Interviewer: The target is a CesD/SycD/LcrH family type III secretion system chaperone from Pandoraea, and the binder is a 64-residue minibinder.

Target sequence: MMAAMSLDTAPPAPGADEAPAILSRFFESGGALRMLADLDEADLARVRAHACHRFAQGQIAAAQRVYFVLATLDQWSFDDWFGLGLCYQRLGQHEQALPCFAKAGLIHASDPRPPYLAGMSYEHAGNREFASKSYDATLRICAQQPQHDKLARSARARRDALNAPSDNTST

Starting binder sequence: KFEKIFEEALKKNNFKPILIYLFERLDPEDIEFFIKFYEKPLKKTKDPKTKFILEVLIKILKSL

Predicted complex (target, then binder):
Amino acid sequence: MMAAMSLDTAPPAPGADEAPAILSRFFESGGALRMLADLDEADLARVRAHACHRFAQGQIAAAQRVYFVLATLDQWSFDDWFGLGLCYQRLGQHEQALPCFAKAGLIHASDPRPPYLAGMSYEHAGNREFASKSYDATLRICAQQPQHDKLARSARARRDALNAPSDNTST
Amino acid sequence: KFEKIFEEALKKNNFKPILIYLFERLDPEDIEFFIKFYEKPLKKTKDPKTKFILEVLIKILKSL
């Protein structure tokens, strides 16, 4: 079988052929852009600090775009996906926030904050079923960790409100 | 959205559109931040392969 039988017939822009091929092989082998540029943790911390600074100045859209680049430099950083998700949530872009919180939760499965925030985004998007499931996931993580009692109470209250009869509890 | 662009790049064996997508939405100040950010490892590296990749990244950033 020929390894190249499904390749794109339109060539890339001239003068960059080697670079795209190198990057393609790198990503196919599971690499990250961080490794391509020989970046270390101090380098990533500088980018994160820049994103945090933009966020703290209230420039949430700019912070979001810097966090997006940061997340693609190191796809296994909890703080970067969590920060990106927070930016999207602050912008009301819940469809974009949800994958970010899902990634963060996969990286740190014992942190109850990603499913809690996902629940809030599902709620704002009008998806009551997934909001309730996200708050249940929060409660399961909190159940064996007393330091999370405050978050557990909040998650339970939000879930119970979703399951309550409509309007002023008049049912 | 990023995953769809990434999947198409794999299919076409061309990752230049991914790099453009990542950086083109940045404010000019943030593009300049990343240009300076990548110049440091460019000066530091002795690996010709890494040097070439960094030169391509910086060239793309400067074209935005």

How does the starting design sit?

Designer: Binder helix 3 lays Phe33, Phe34 and Phe37 around target Val47. Nearby, binder Asp27 and Asp30 form salt bridges with target Arg54. Helices 1 and 2 cover target Phe27, Phe68 and Thr72, while helix 4 rests on target Leu36 and Ala37. All structures and outcomes here are computed, not measured.

Interviewer: Does Leu26Asp/Leu54Glu hurt predicted binding?

Designer: Yes, it hurts, so the starting design remains the current lead. Binder Leu26 lies against target Arg65 and Val66, and binder Leu54 against target Ala37. With both made acidic, no reliable pose emerges. Burying charge is probably costly, but neither swap can be blamed alone.

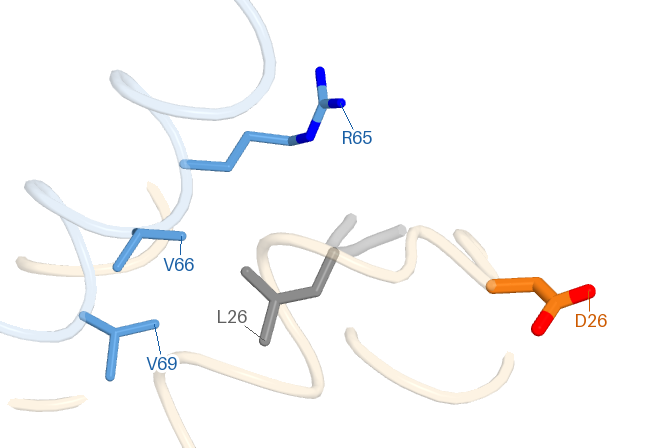
Leu26Asp beside target Arg65, Val66 and Val69, with the old side chain gray, the new one orange and target residues blue. Dashes in these pictures mark polar contacts in a single prediction; only those that persist from model to model count as bonds in the text.

Interviewer: Is it true that Leu54Met would leave modelled binding unaffected?

Designer: No, it would drop. Leucine in helix 4 meets target Ala37, whereas the methionine design cannot be placed with confidence. Both residues are hydrophobic, so leucine's branched shape may matter.

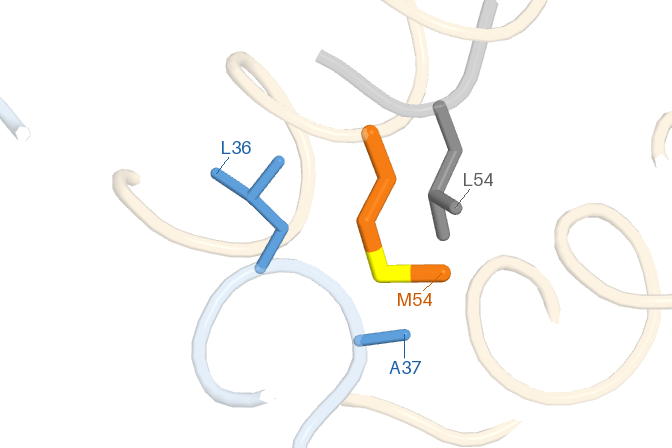
Leu54Met beside target Leu36 and Ala37.

Interviewer: Is Phe34Gly expected to give the target a stronger partner than the current lead?

Designer: No, a weaker one. The binder's ring spans target Val47, Val66 and Val69, and without it the pose is uncertain. Glycine probably leaves that hydrophobic patch uncovered and may also loosen helix 3.

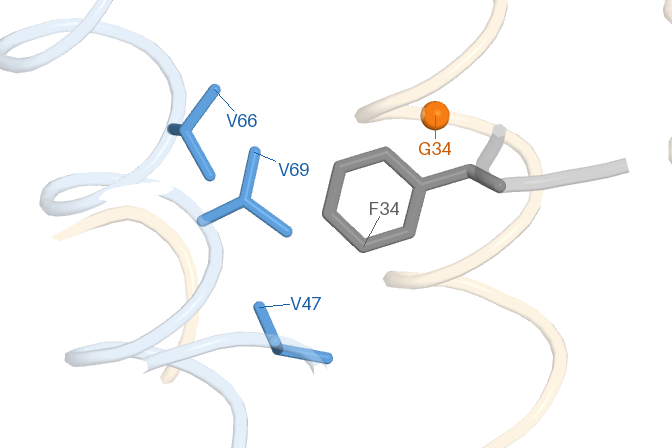
Phe34Gly with target Val47, Val66 and Val69.

Interviewer: Does the Pro41Lys design show enhanced predicted affinity?

Designer: Yes, greatly enhanced, and it becomes the current lead. Proline in helix 3 only grazes target Ala37 and Leu39. In a shifted pose, lysine lies along target Asp38 and Leu39, hydrogen-bonds to the Asp38 backbone and forms a salt bridge with Asp43. A positive charge plausibly suits this acidic stretch, and removing proline may also steady the helix.

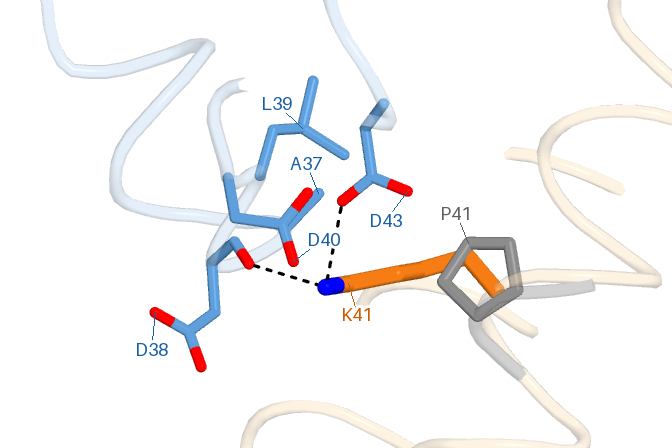
Pro41Lys with target Ala37, Asp38, Leu39 and Asp43.

Interviewer: Is Leu10Ala a neutral swap for computed binding?

Designer: Yes, about neutral, and it is not carried forward. Neither side chain at this helix 1 position keeps a steady hold on the target in this pose, so there seems little to lose.

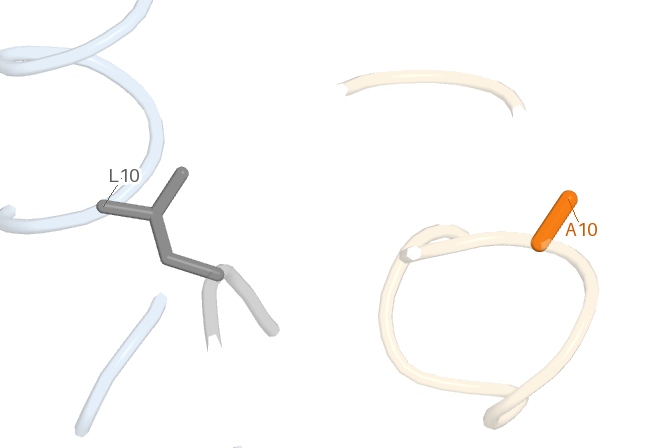
Leu10Ala, with no target residue close enough to be drawn.

Interviewer: Does Phe33Tyr hurt predicted binding?

Designer: Yes, badly. Binder Phe33 touches target Val47 and His50, but tyrosine keeps only His50. The pose shifts, and although binder Leu10 reaches target Leu23, binder Phe34 loses target Val69. The added hydroxyl may be hard to accommodate beside this hydrophobic patch.

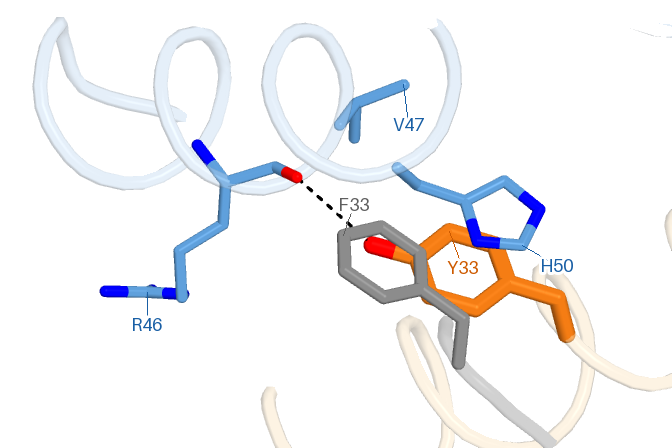
Phe33Tyr with target Arg46, Val47 and His50.

Interviewer: Would Phe6Ser/Phe34Met leave modelled binding unaffected?

Designer: No, it would drop sharply, with no dependable pose. Binder Phe6 has no stable target contact in the current lead, while Phe34 covers target Val47, Val66 and Val69. That makes the loss of Phe34 a natural suspect, though serine could also disturb helix 1.

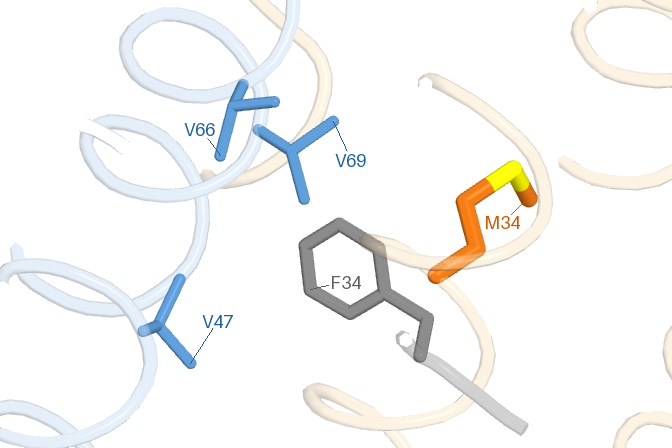
Phe34Met with target Val47, Val66 and Val69.

Interviewer: Is Phe23Met predicted to make a stronger partner?

Designer: No, a much weaker one. Phe23 in binder helix 2 rests on target Val69, and with methionine the binder's placement is unclear. A flexible chain may be a poor substitute for a broad, rigid ring.

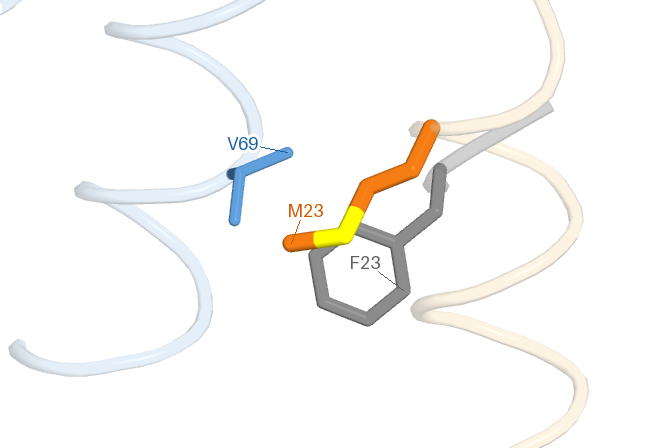
Phe23Met beside target Val69.

Interviewer: Does Phe6Leu/Phe33Tyr show enhanced computed affinity over the current lead?

Designer: No, greatly diminished. As the pose moves, binder Leu6 gains target Phe27, and Tyr33 hydrogen-bonds to the backbone of target Arg46. Yet tyrosine again keeps target His50 and loses Val47. The new contacts apparently cannot rescue a swap that already fares badly alone.

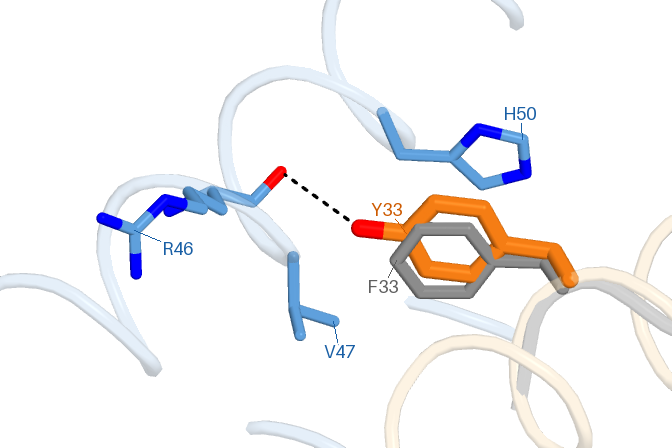
Phe33Tyr beside target Arg46, Val47 and His50.

Interviewer: Is Phe37Leu neutral as far as predicted binding goes?

Designer: No, it's detrimental. Binder Phe37 reaches target Leu39, Asp43 and Val47, while leucine reaches only Asp43. The binder shifts, its Tyr38 gaining target Leu39 and its Thr50 losing target Ala37. Leucine seems too small to span the hydrophobic part of this site.

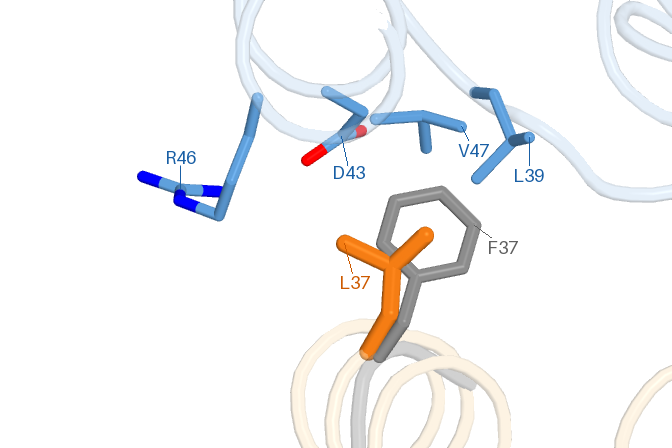
Phe37Leu with target Leu39, Asp43, Arg46 and Val47.

Interviewer: Does Phe52His hurt modelled binding?

Designer: No, it helps, and this design becomes the current lead. The pose shifts, but neither residue at this helix 4 position touches the target consistently, so the contacts don't explain the gain.

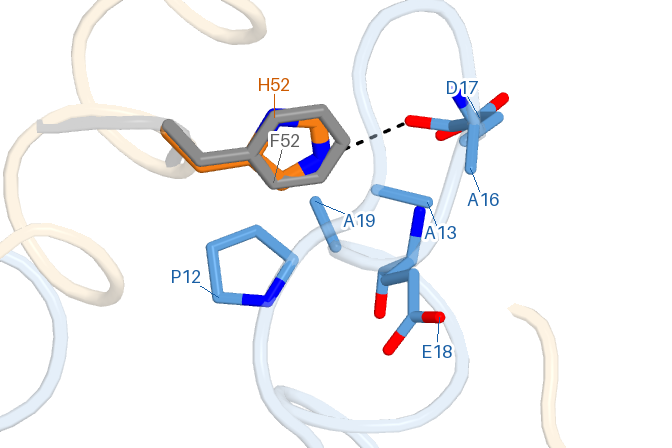
Phe52His with target Pro12, Ala16, Asp17 and Glu18.

Interviewer: Is it true that Leu22Met would leave predicted binding unaffected?

Designer: No, it would rise, and the swap is kept. Both helix 2 side chains touch target Val69 and Thr72, but methionine trades Phe68 for Leu73. In the adjusted pose, binder Leu10, Phe15 and Tyr21 gain target Leu23, Leu33 and Phe68 respectively, while binder Leu19 loses Leu33. Methionine's flexibility may let its neighbours settle more snugly.

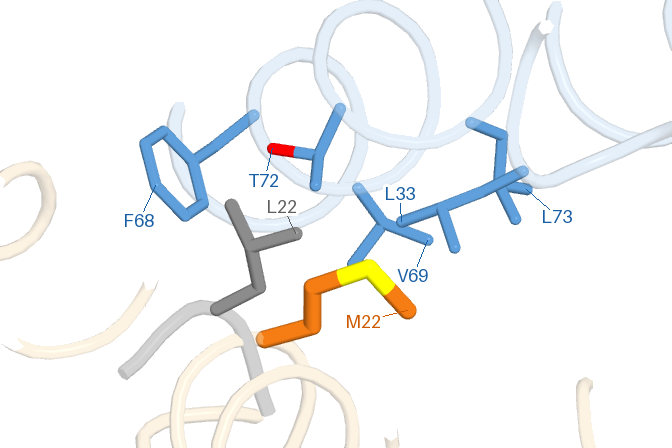
Leu22Met with target Phe68, Val69, Thr72 and Leu73.

Interviewer: Is Glu3Met expected to give the target a stronger partner?

Designer: No, a far weaker one. Neither residue at this helix 1 position has a lasting target contact, which leaves the drop unexplained.

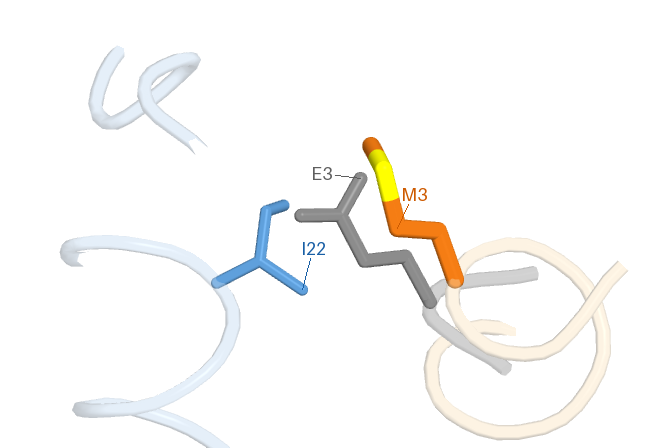
Glu3Met near target Ile22.

Interviewer: Does the Phe2Ile design show enhanced modelled affinity?

Designer: No, diminished. Binder Phe2 sits on target Phe68 and Thr72, whereas isoleucine meets Ala19. Helix 1 finds new contacts at target Ile22 and Arg25, but loses its hold on target Leu23 and Phe27. The ring may help keep this helix in position.

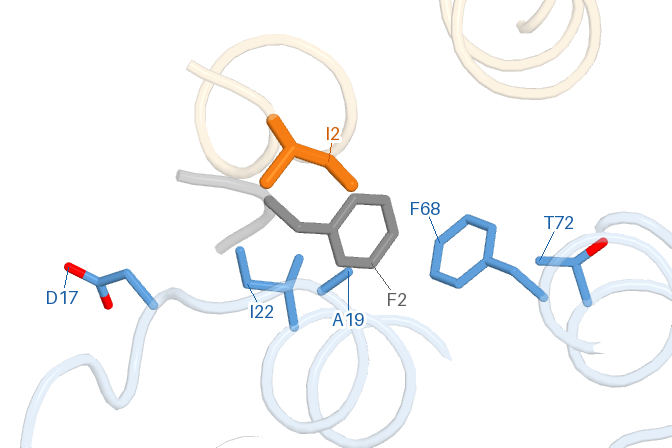
Phe2Ile with target Ala19, Ile22, Phe68 and Thr72.

Interviewer: Is Arg25Val neutral for predicted binding?

Designer: No, it's highly detrimental. Arg25 in the binder's loop sits near the like charge of target Arg65, and valine removes that pairing while keeping the backbone hydrogen bond. However, the binder moves, and its Phe2, Phe6 and Leu10 lose target Thr72, Phe27 and Leu23 respectively. Those losses may outweigh any local relief.

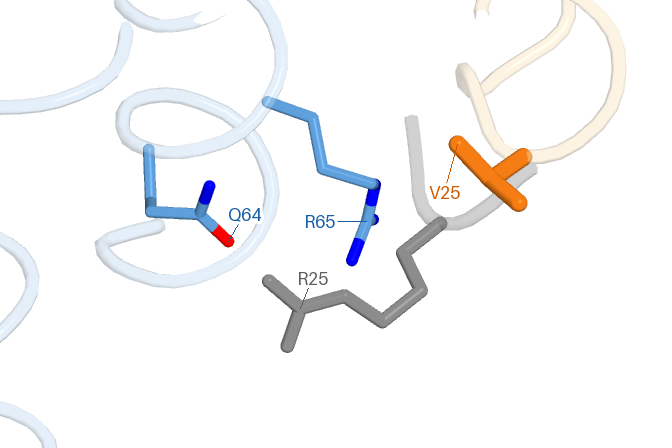
Arg25Val beside target Gln64 and Arg65.

Interviewer: Does Leu10Phe hurt computed binding?

Designer: Yes, severely. In the current lead, binder Leu10 now nestles against target Leu23 and Phe27. Phenylalanine merely brushes target Ser29, and the altered pose separates binder Phe2 from target Phe68. Since alanine is tolerated in an earlier design, excess bulk is a plausible cause.

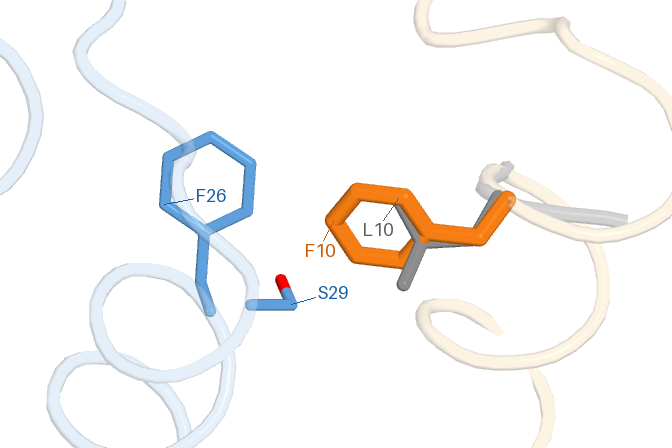
Leu10Phe with target Phe26 and Ser29.

Interviewer: Would Ile18Met/Lys49Val leave predicted binding unaffected?

Designer: No, it would rise, and both swaps join the current lead. In helix 2, Ile18 only skims target Leu33 and Thr72, while methionine settles against Leu33. Binder Phe15 gives up target Leu33 and Leu36, and binder Met22 loses target Val69. Position 49 in helix 4 has no steady target contact either way. The swaps come together, so neither can take the credit.

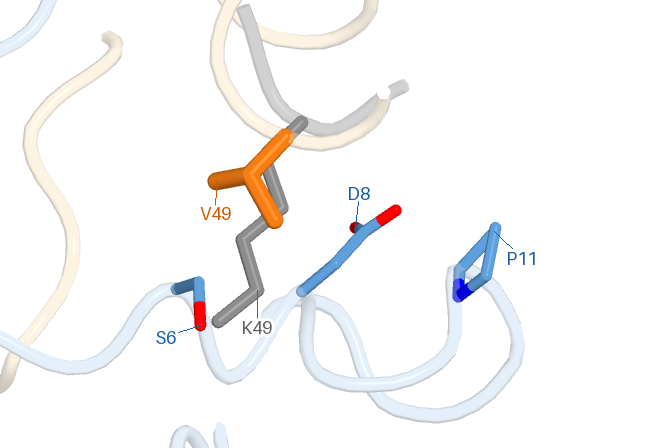
Lys49Val with target Ser6, Asp8 and Pro11.

Interviewer: Is Asn13Ser modelled as a stronger partner than the current lead?

Designer: No, a much weaker one. Asn13, in a binder loop, leans on target Pro20, which the shorter serine hardly reaches. Helix 1 gains contacts at target Ala19 and Leu23, but binder Phe2 leaves target Phe68 and Thr72, and binder Phe6 leaves target Phe27. Asparagine may help set the helix's position.

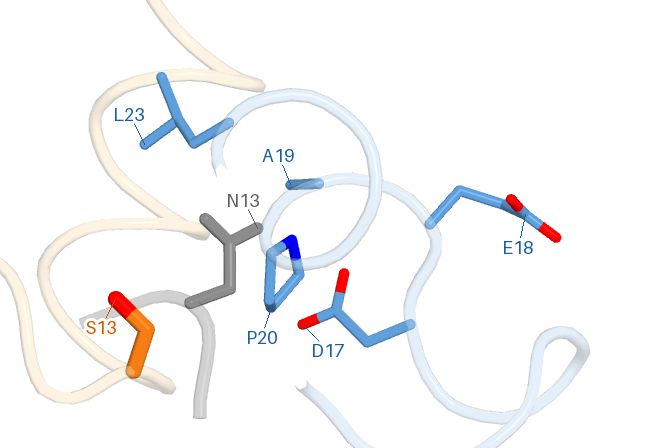
Asn13Ser with target Ala19, Pro20 and Leu23.

Interviewer: Does Lys41Arg show enhanced predicted affinity?

Designer: No, greatly diminished. Arginine keeps the hydrogen bond to the target's Asp38 backbone and the salt bridge to Asp43, and adds a salt bridge to Asp38. It loses lysine's close packing against Asp43, but the contacts don't readily explain so large a drop.

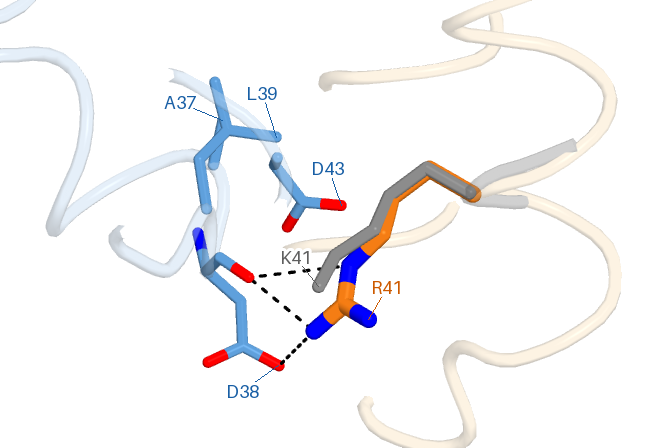
Lys41Arg with target Ala37, Asp38, Leu39 and Asp43.

Interviewer: Which design is best overall?

Designer: The one carrying Ile18Met/Leu22Met/Pro41Lys/Lys49Val/Phe52His. It is predicted to bind far better than the start, with a confidently modelled interface.

Final binder sequence: KFEKIFEEALKKNNFKPMLIYMFERLDPEDIEFFIKFYEKKLKKTKDPVTKHILEVLIKILKSL

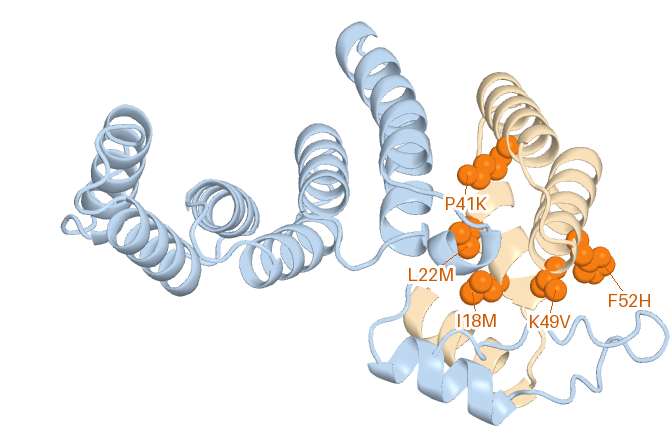
The whole final complex, with the target pale blue, the binder pale orange and side chains that differ from the start as orange spheres.

Interviewer: What does this target want from a binder?

Designer: The predictions favor phenylalanines at binder positions 23, 33, 34 and 37, covering the target's Val47, Val66 and Val69 surface. Beside them, they favor lysine at 41, facing target Asp38 and Asp43, and methionine at 22, reaching target Leu73. Binder Phe2, Leu10 and Asn13 appear to seat helix 1. His52 helps for unclear reasons, and Met18 and Val49 are supported only as a pair. Binder Asp27 and Asp30 complement the target's Arg54 and Arg65 patch, though no swap tests them.

The predictions discourage shrinking the central rings, adding a hydroxyl at 33, enlarging position 10, and making 26 and 54 acidic together. They also favor keeping binder Glu3, Arg25 and Leu54. Even a similar side chain with an extra salt bridge, like arginine at 41, can be predicted to bind far worse, so judge each swap by how the whole binder fares.